# Mutating a helical minibinder against a phage tail assembly protein

The target was a phage tail assembly protein from Herbaspirillum, possibly a single domain of it. Its binding site combined helices, strands and loops, presenting tryptophans and methionines alongside an acidic loop and glycine-rich stretches with accessible backbone.

Target sequence: MLSKPIMAHGQEVTEITLTSPTGPQIRAARALPYWMAGDNAMAINTEAASRLLVACAAIPQSSVDQLAAMDRNQLYWEVVGFFLGQETDDEVQLPFSLKEPTGKFTREVKALPYWVSPDGSMTINTDAASKYLLHCSGKDQEALDELSARELNSLYWAVAGFFLGGTSETKAN

The binder was a 70-residue minibinder that met this surface with two helices.

Starting sequence: SDDPDELGRAFIRRMLAFEPEAERIFNRLEAEAIARGASGRDIRMIRLKHRLFREMFKILRYVARRQGRN

Nothing was measured experimentally; all structures and outcomes here are computed predictions.

## I12F, M56L and R66L

Binder Ile12, in the first helix, lay against target Leu164 and Gly165. In the second helix, Met56 touched target Tyr34, Met36 and Trp157, while Arg66 met target Phe162 and hydrogen-bonded to the Ala158 backbone. Following I12F, M56L and R66L, the predicted complex was far less stable.

Phe12 kept the same neighbours, but Leu56 lost target Tyr34 and Leu66 lost the hydrogen bond. Either loss could have contributed, as could the bulk of Phe12.

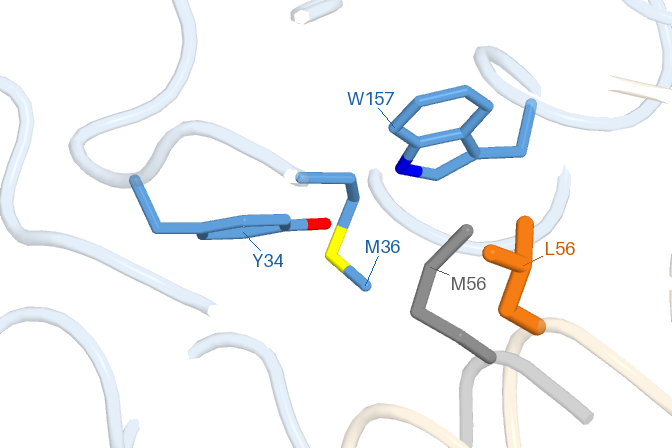
M56L, with the old side chain gray, the new one orange, and target Tyr34, Met36 and Trp157 blue. In every panel, a dashed line is a polar contact in that particular model; the text counts only contacts that most of the models share.

## K49Y

Lys49, in the binder's second helix, rested on target Met42 and Trp77. With K49Y, the complex was expected to be about as stable as before, so the start remained the running best.

The tyrosine kept both partners and hydrogen-bonded to the target Met42 backbone. Its ring apparently substituted for lysine's aliphatic stem without net benefit.

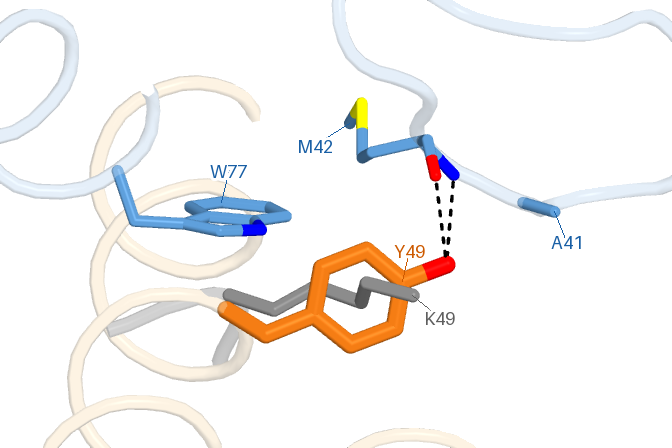
K49Y beside target Ala41, Met42 and Trp77.

## F18Y, M56V and R66W

Binder Phe18, in the first helix, touched target Asn40; Met56 sat among target Tyr34, Met36 and Trp157, and Arg66 by target Ala158 and Phe162. Adding F18Y, M56V and R66W made predicted binding much weaker.

The binder shifted. Tyr18 kept its partner, but Val56 lost target Tyr34 and Trp157, and Trp66 only grazed target Phe162. Valine's short reach and poor helix propensity may have mattered, though its effect was not isolated.

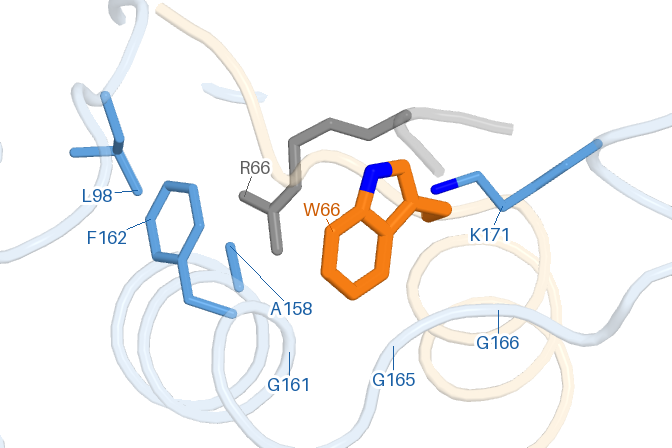
R66W with nearby target residues, including Ala158, Gly161 and Phe162.

## M45W

Met45, in the binder's second helix, leaned on target Trp77. When M45W was modelled, it came out far behind the running best.

The binder could not be placed reliably, leaving no new contacts to interpret. A rigid indole may have been too large for the space that flexible methionine occupied.

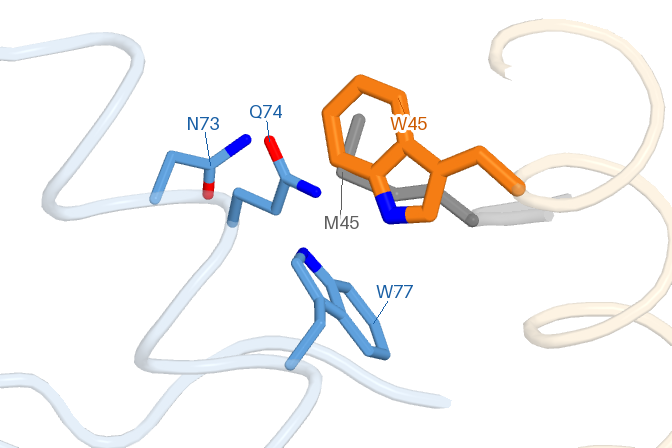
M45W with target Asn73, Gln74 and Trp77.

## R14N, K49W and L52M

Arg14, in the binder's first helix, hydrogen-bonded to the target Gly120 backbone. On the second, Lys49 touched target Met42 and Trp77, and Leu52 touched target Tyr34, Met42 and Leu84. Following R14N, K49W and L52M, the computed complex was much less stable.

No dependable arrangement emerged. Crowding around target Met42 was plausible, but no single mutation could be blamed.

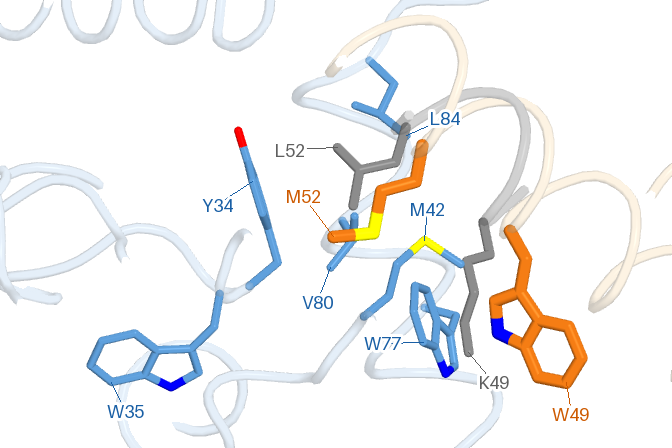
L52M and K49W among target residues including Tyr34, Met42, Trp77 and Leu84.

## E55R and Y62E

On the binder's second helix, Glu55 formed a salt bridge with target Arg150, and Tyr62 covered target Val92 and Leu94. Once the binder acquired E55R and Y62E, predicted stability was about the same, and neither was kept.

Arg55 lay near the like charge of target Arg150, but touched target Leu84 and hydrogen-bonded to its backbone. Glu62 retained only target Val92. The salt bridge seemed dispensable, unless other changes compensated.

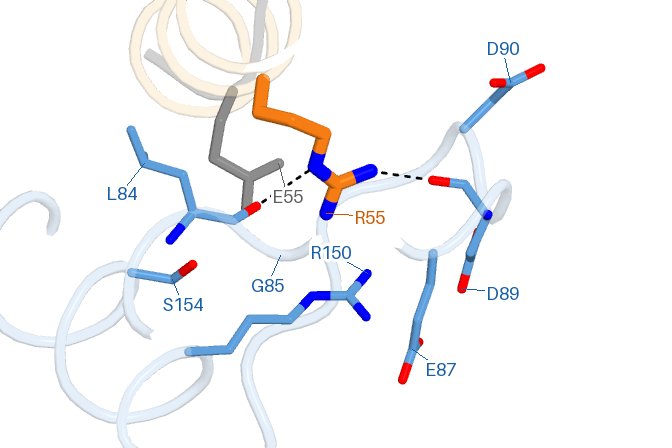
E55R with target residues including Leu84, Gly85 and Arg150.

## R69I

Arg69, in the binder's C-terminal loop, had no persistent partner on the target. Adding R69I made predicted binding much tighter, and this design became the running best.

Ile69 settled against target Leu164, probably burying nonpolar surface that the charged arginine had left open. Binder Arg9 also reached that leucine, and binder Leu60 reached target Trp157, although some hydrogen bonds to the target backbone disappeared.

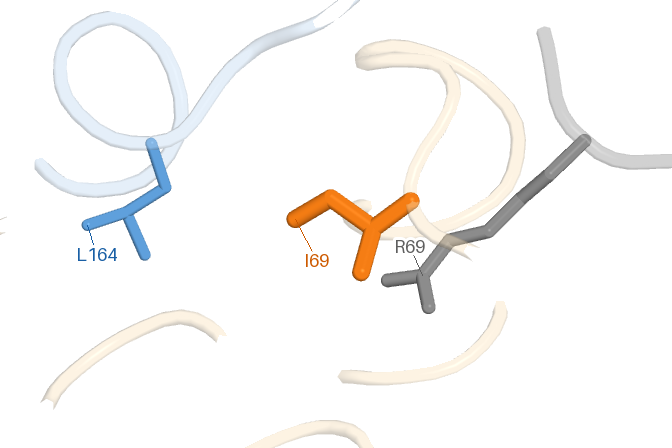
R69I beside target Leu164, with the old binder laid onto the new pose.

## M45Y and N70D

Binder Met45 now touched target Gln74 and Trp77, while the terminal Asn70 made no lasting contact. Modelled together, M45Y and N70D came out level with the running best and were left behind.

Tyr45 kept both neighbours and hydrogen-bonded to target Asn73 and Trp77; Asp70 stayed free. Since this aromatic ring was tolerated, tryptophan's difficulty probably lay in its size or shape.

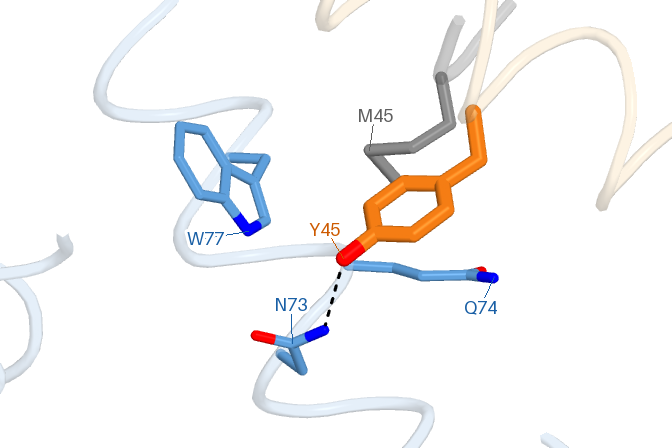
M45Y with target Asn73, Gln74 and Trp77.

## L48V

Leu48, in the binder's second helix, contacted target Trp77. Following L48V, the modelled complex was about equally stable, and leucine was retained.

Valine still reached the tryptophan, suggesting that a smaller hydrophobic side chain sufficed here.

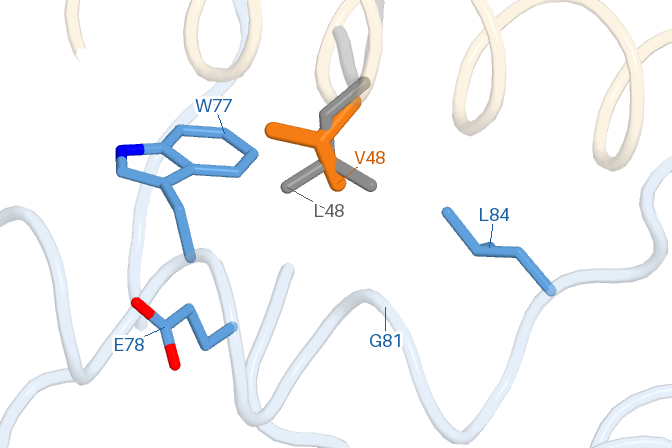
L48V near target Trp77, Glu78, Gly81 and Leu84.

## R14P and F53Y

Binder Arg14 hydrogen-bonded to target Asn40 and the Gly120 backbone, while Phe53, in the second helix, rested on target Met42. With R14P and F53Y, the complex was predicted to be more stable, and both joined R69I in the running best.

Tyr53 lay against target Ala41 and Met42 and hydrogen-bonded to the backbone of target Asn40 and Met42. Pro14 merely brushed target Asn40. Because proline gave up hydrogen bonds and usually strains helices, the tyrosine hydroxyl seemed the likelier benefit, though neither mutation was tried alone.

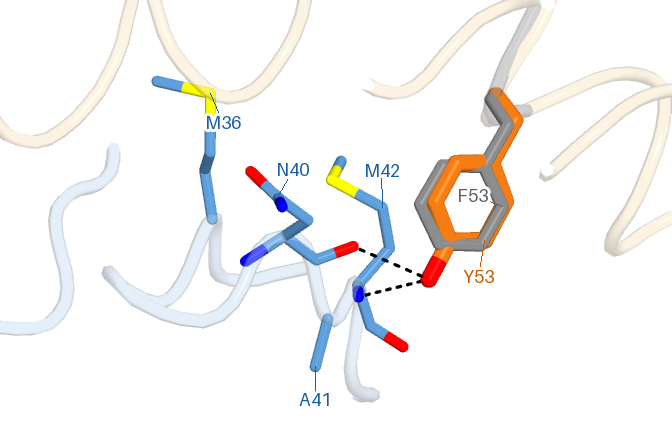
F53Y beside target Met36, Asn40, Ala41 and Met42.

## P14R and R66L

Binder Pro14 scarcely reached target Asn40, and Arg66 engaged target Phe162 and the Ala158 backbone. Adding P14R and R66L weakened predicted binding.

Arg14 hydrogen-bonded to target Asn40 and the backbone of Gly38 and Gly120, whereas Leu66 had no steady partner. That cast suspicion on R66L, although a salt bridge between binder Arg44 and target Glu78 also vanished.

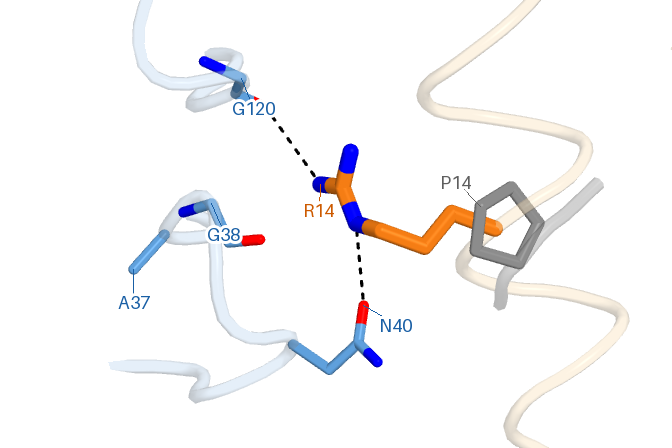
P14R with target Ala37, Gly38, Asn40 and Gly120.

## D5R and P14R

Asp5, early in the binder's first helix, skimmed target Gly166 and Thr167, as Pro14 did target Asn40. In the prediction, D5R with P14R finished level with the running best, which stayed unchanged.

Arg5 touched target Leu164 and hydrogen-bonded along the target backbone from Gly165 to Thr167, and Arg14 regained its loop contacts. The cost of desolvating these polar groups, or losses elsewhere, may have offset the gains.

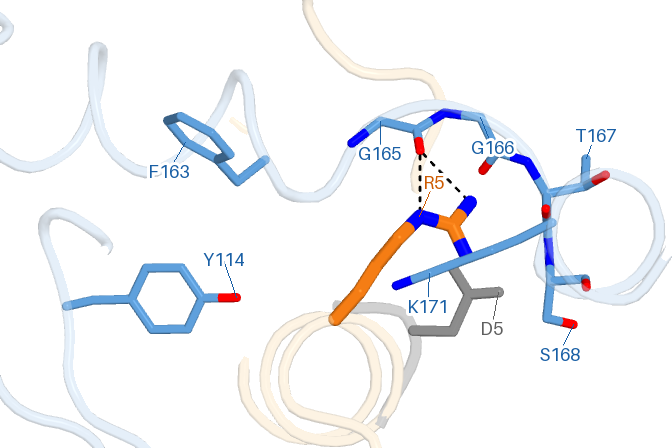
D5R near target residues including Gly165, Gly166 and Thr167, with the old binder laid onto the new pose.

## D5V and K58H

Binder Asp5 lay loosely by target Gly166 and Thr167, while Lys58, in the second helix, ran along the target's acidic loop from Asp89 to Val92. Following D5V and K58H, computed stability was essentially unchanged, and neither was carried forward.

Val5 hydrogen-bonded through its backbone to target Tyr114, and His58 touched target Thr88, Asp89 and Asp90. A full positive charge beside this loop appeared unnecessary.

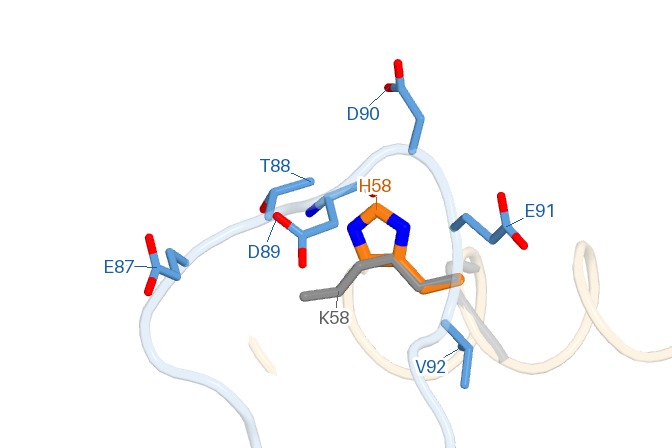
K58H alongside target residues Glu87 through Val92.

## P14R, N27D and M56L

In the binder's first helix, Pro14 grazed target Asn40 and Asn27 had no regular partner; Met56 nestled among target Tyr34, Met36, Met42 and Trp157. With P14R, N27D and M56L, the complex was expected to be less stable.

Arg14 recovered its hydrogen bonds, Asp27 remained unengaged, and Leu56 again lost target Tyr34. Branched leucine may have fitted this pocket less well than methionine, though the other mutations could have contributed.

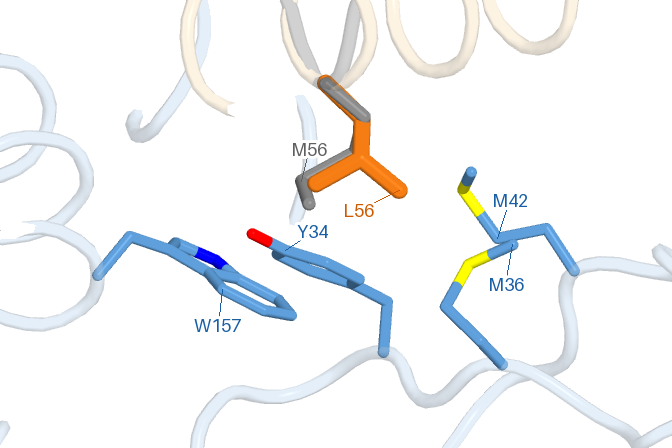
M56L among target Tyr34, Met36, Met42 and Trp157.

## F11M and Q67F

Phe11, in the binder's first helix, touched target Met36 and Met122, while Gln67, ending the second, hydrogen-bonded to the target Gly161 backbone. Adding F11M and Q67F made little difference to predicted binding, so neither was kept.

Met11 held target Met36 and reached Ala37, Gly120 and Ser121. Phe67 covered target Ala158, Gly161 and Phe162, while binder Arg66 lost its contacts there. New packing may have balanced the lost interactions.

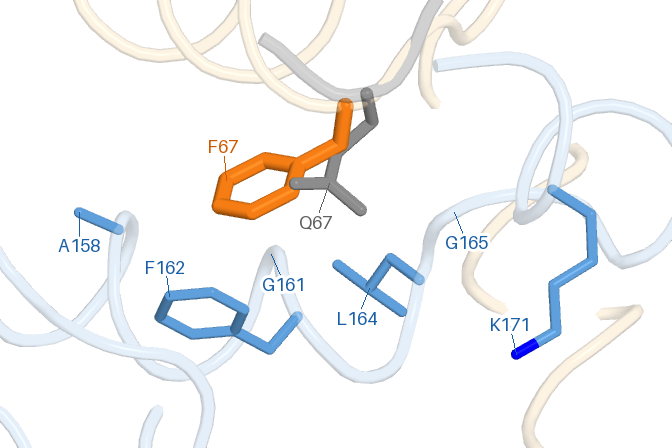
Q67F with target residues including Ala158, Gly161 and Phe162.

## D5R, P14R and E55G

Binder Asp5 and Pro14 made only glancing contact with target loops, while Glu55 touched target Leu84 and hydrogen-bonded to the Gly85 backbone. When modelled, D5R, P14R and E55G came out ahead of the running best and were carried forward.

The binder shifted, bringing its Pro4 against target Leu112 and Tyr114. Both arginines hydrogen-bonded to target backbone as before, and Gly55 hardly touched target Leu84. Since D5R with P14R had been neutral, E55G made the difference in this background. Removing a long side chain, which E55R had not done, may have let the binder settle differently.

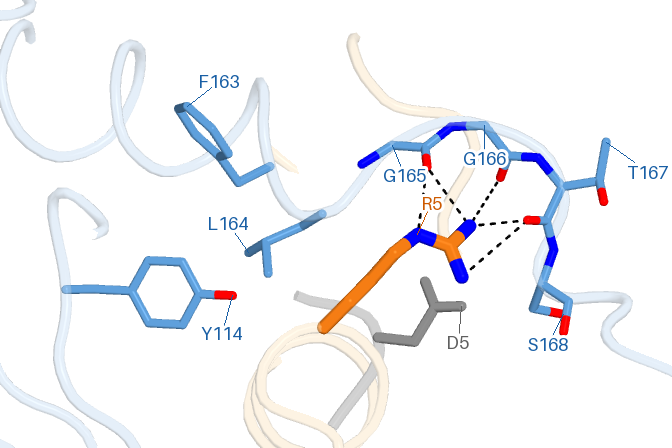
D5R near target residues including Leu164, Gly165, Gly166 and Thr167, with the old binder laid onto the new pose.

## F18T and I69Y

Binder Phe18 rested on target Asn40, and Ile69 on target Leu164. Following F18T and I69Y, the predicted complex was less stable.

Both replacements barely reached those partners, and binder Arg14 lost its hold on target Gly38. Threonine may have been too short and tyrosine poorly shaped, but their effects could not be separated.

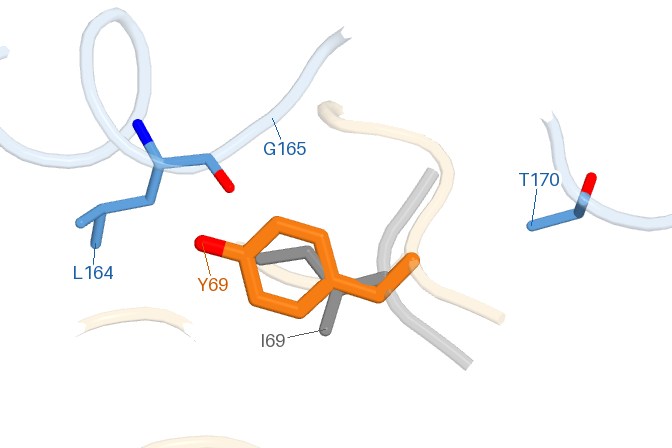
I69Y beside target Leu164, Gly165 and Thr170.

## The design with D5R, F53Y, E55G and R69I

The best design overall carried D5R, F53Y, E55G and R69I, with binder position 14 back at its original arginine. It was predicted to bind far better than the start, with a confidently modelled interface.

Final sequence: SDDPRELGRAFIRRMLAFEPEAERIFNRLEAEAIARGASGRDIRMIRLKHRLYRGMFKILRYVARRQGIN

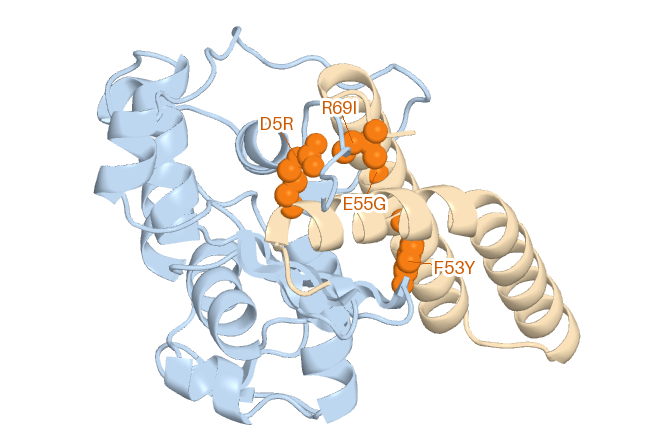
The final complex, with the target pale blue, the binder pale orange and side chains that differ from the start as orange spheres.

The predictions favored a nonpolar face on the binder's second helix, with Met45, Leu48 and Leu52 around target Trp77, and Met56, Ile59, Leu60 and Val63 around target Trp157. From the first helix, Phe11 and Met15 covered target Met36. The clearest gain came from an aliphatic side chain at binder position 69, against target Leu164.

Around that core, they favored binder side chains able to hydrogen-bond to target backbone, namely Tyr53, Arg5 and Arg14, together with glycine at 55. The tyrosine was never tested alone, and the arginine pair came out ahead only alongside that glycine. Binder positions 45 and 49 tolerated tyrosine, and 48 tolerated valine, without benefit.

The predictions argued most directly against tryptophan at binder position 45. Designs with branched residues at 56, replacements of Arg66, F18T with I69Y, or R14N with K49W and L52M also fell behind, but always as combinations. Contacts did not fully explain the preferences at 56 and 66, since in the final design Met56 no longer touched target Tyr34 and Arg66 had no steady partner.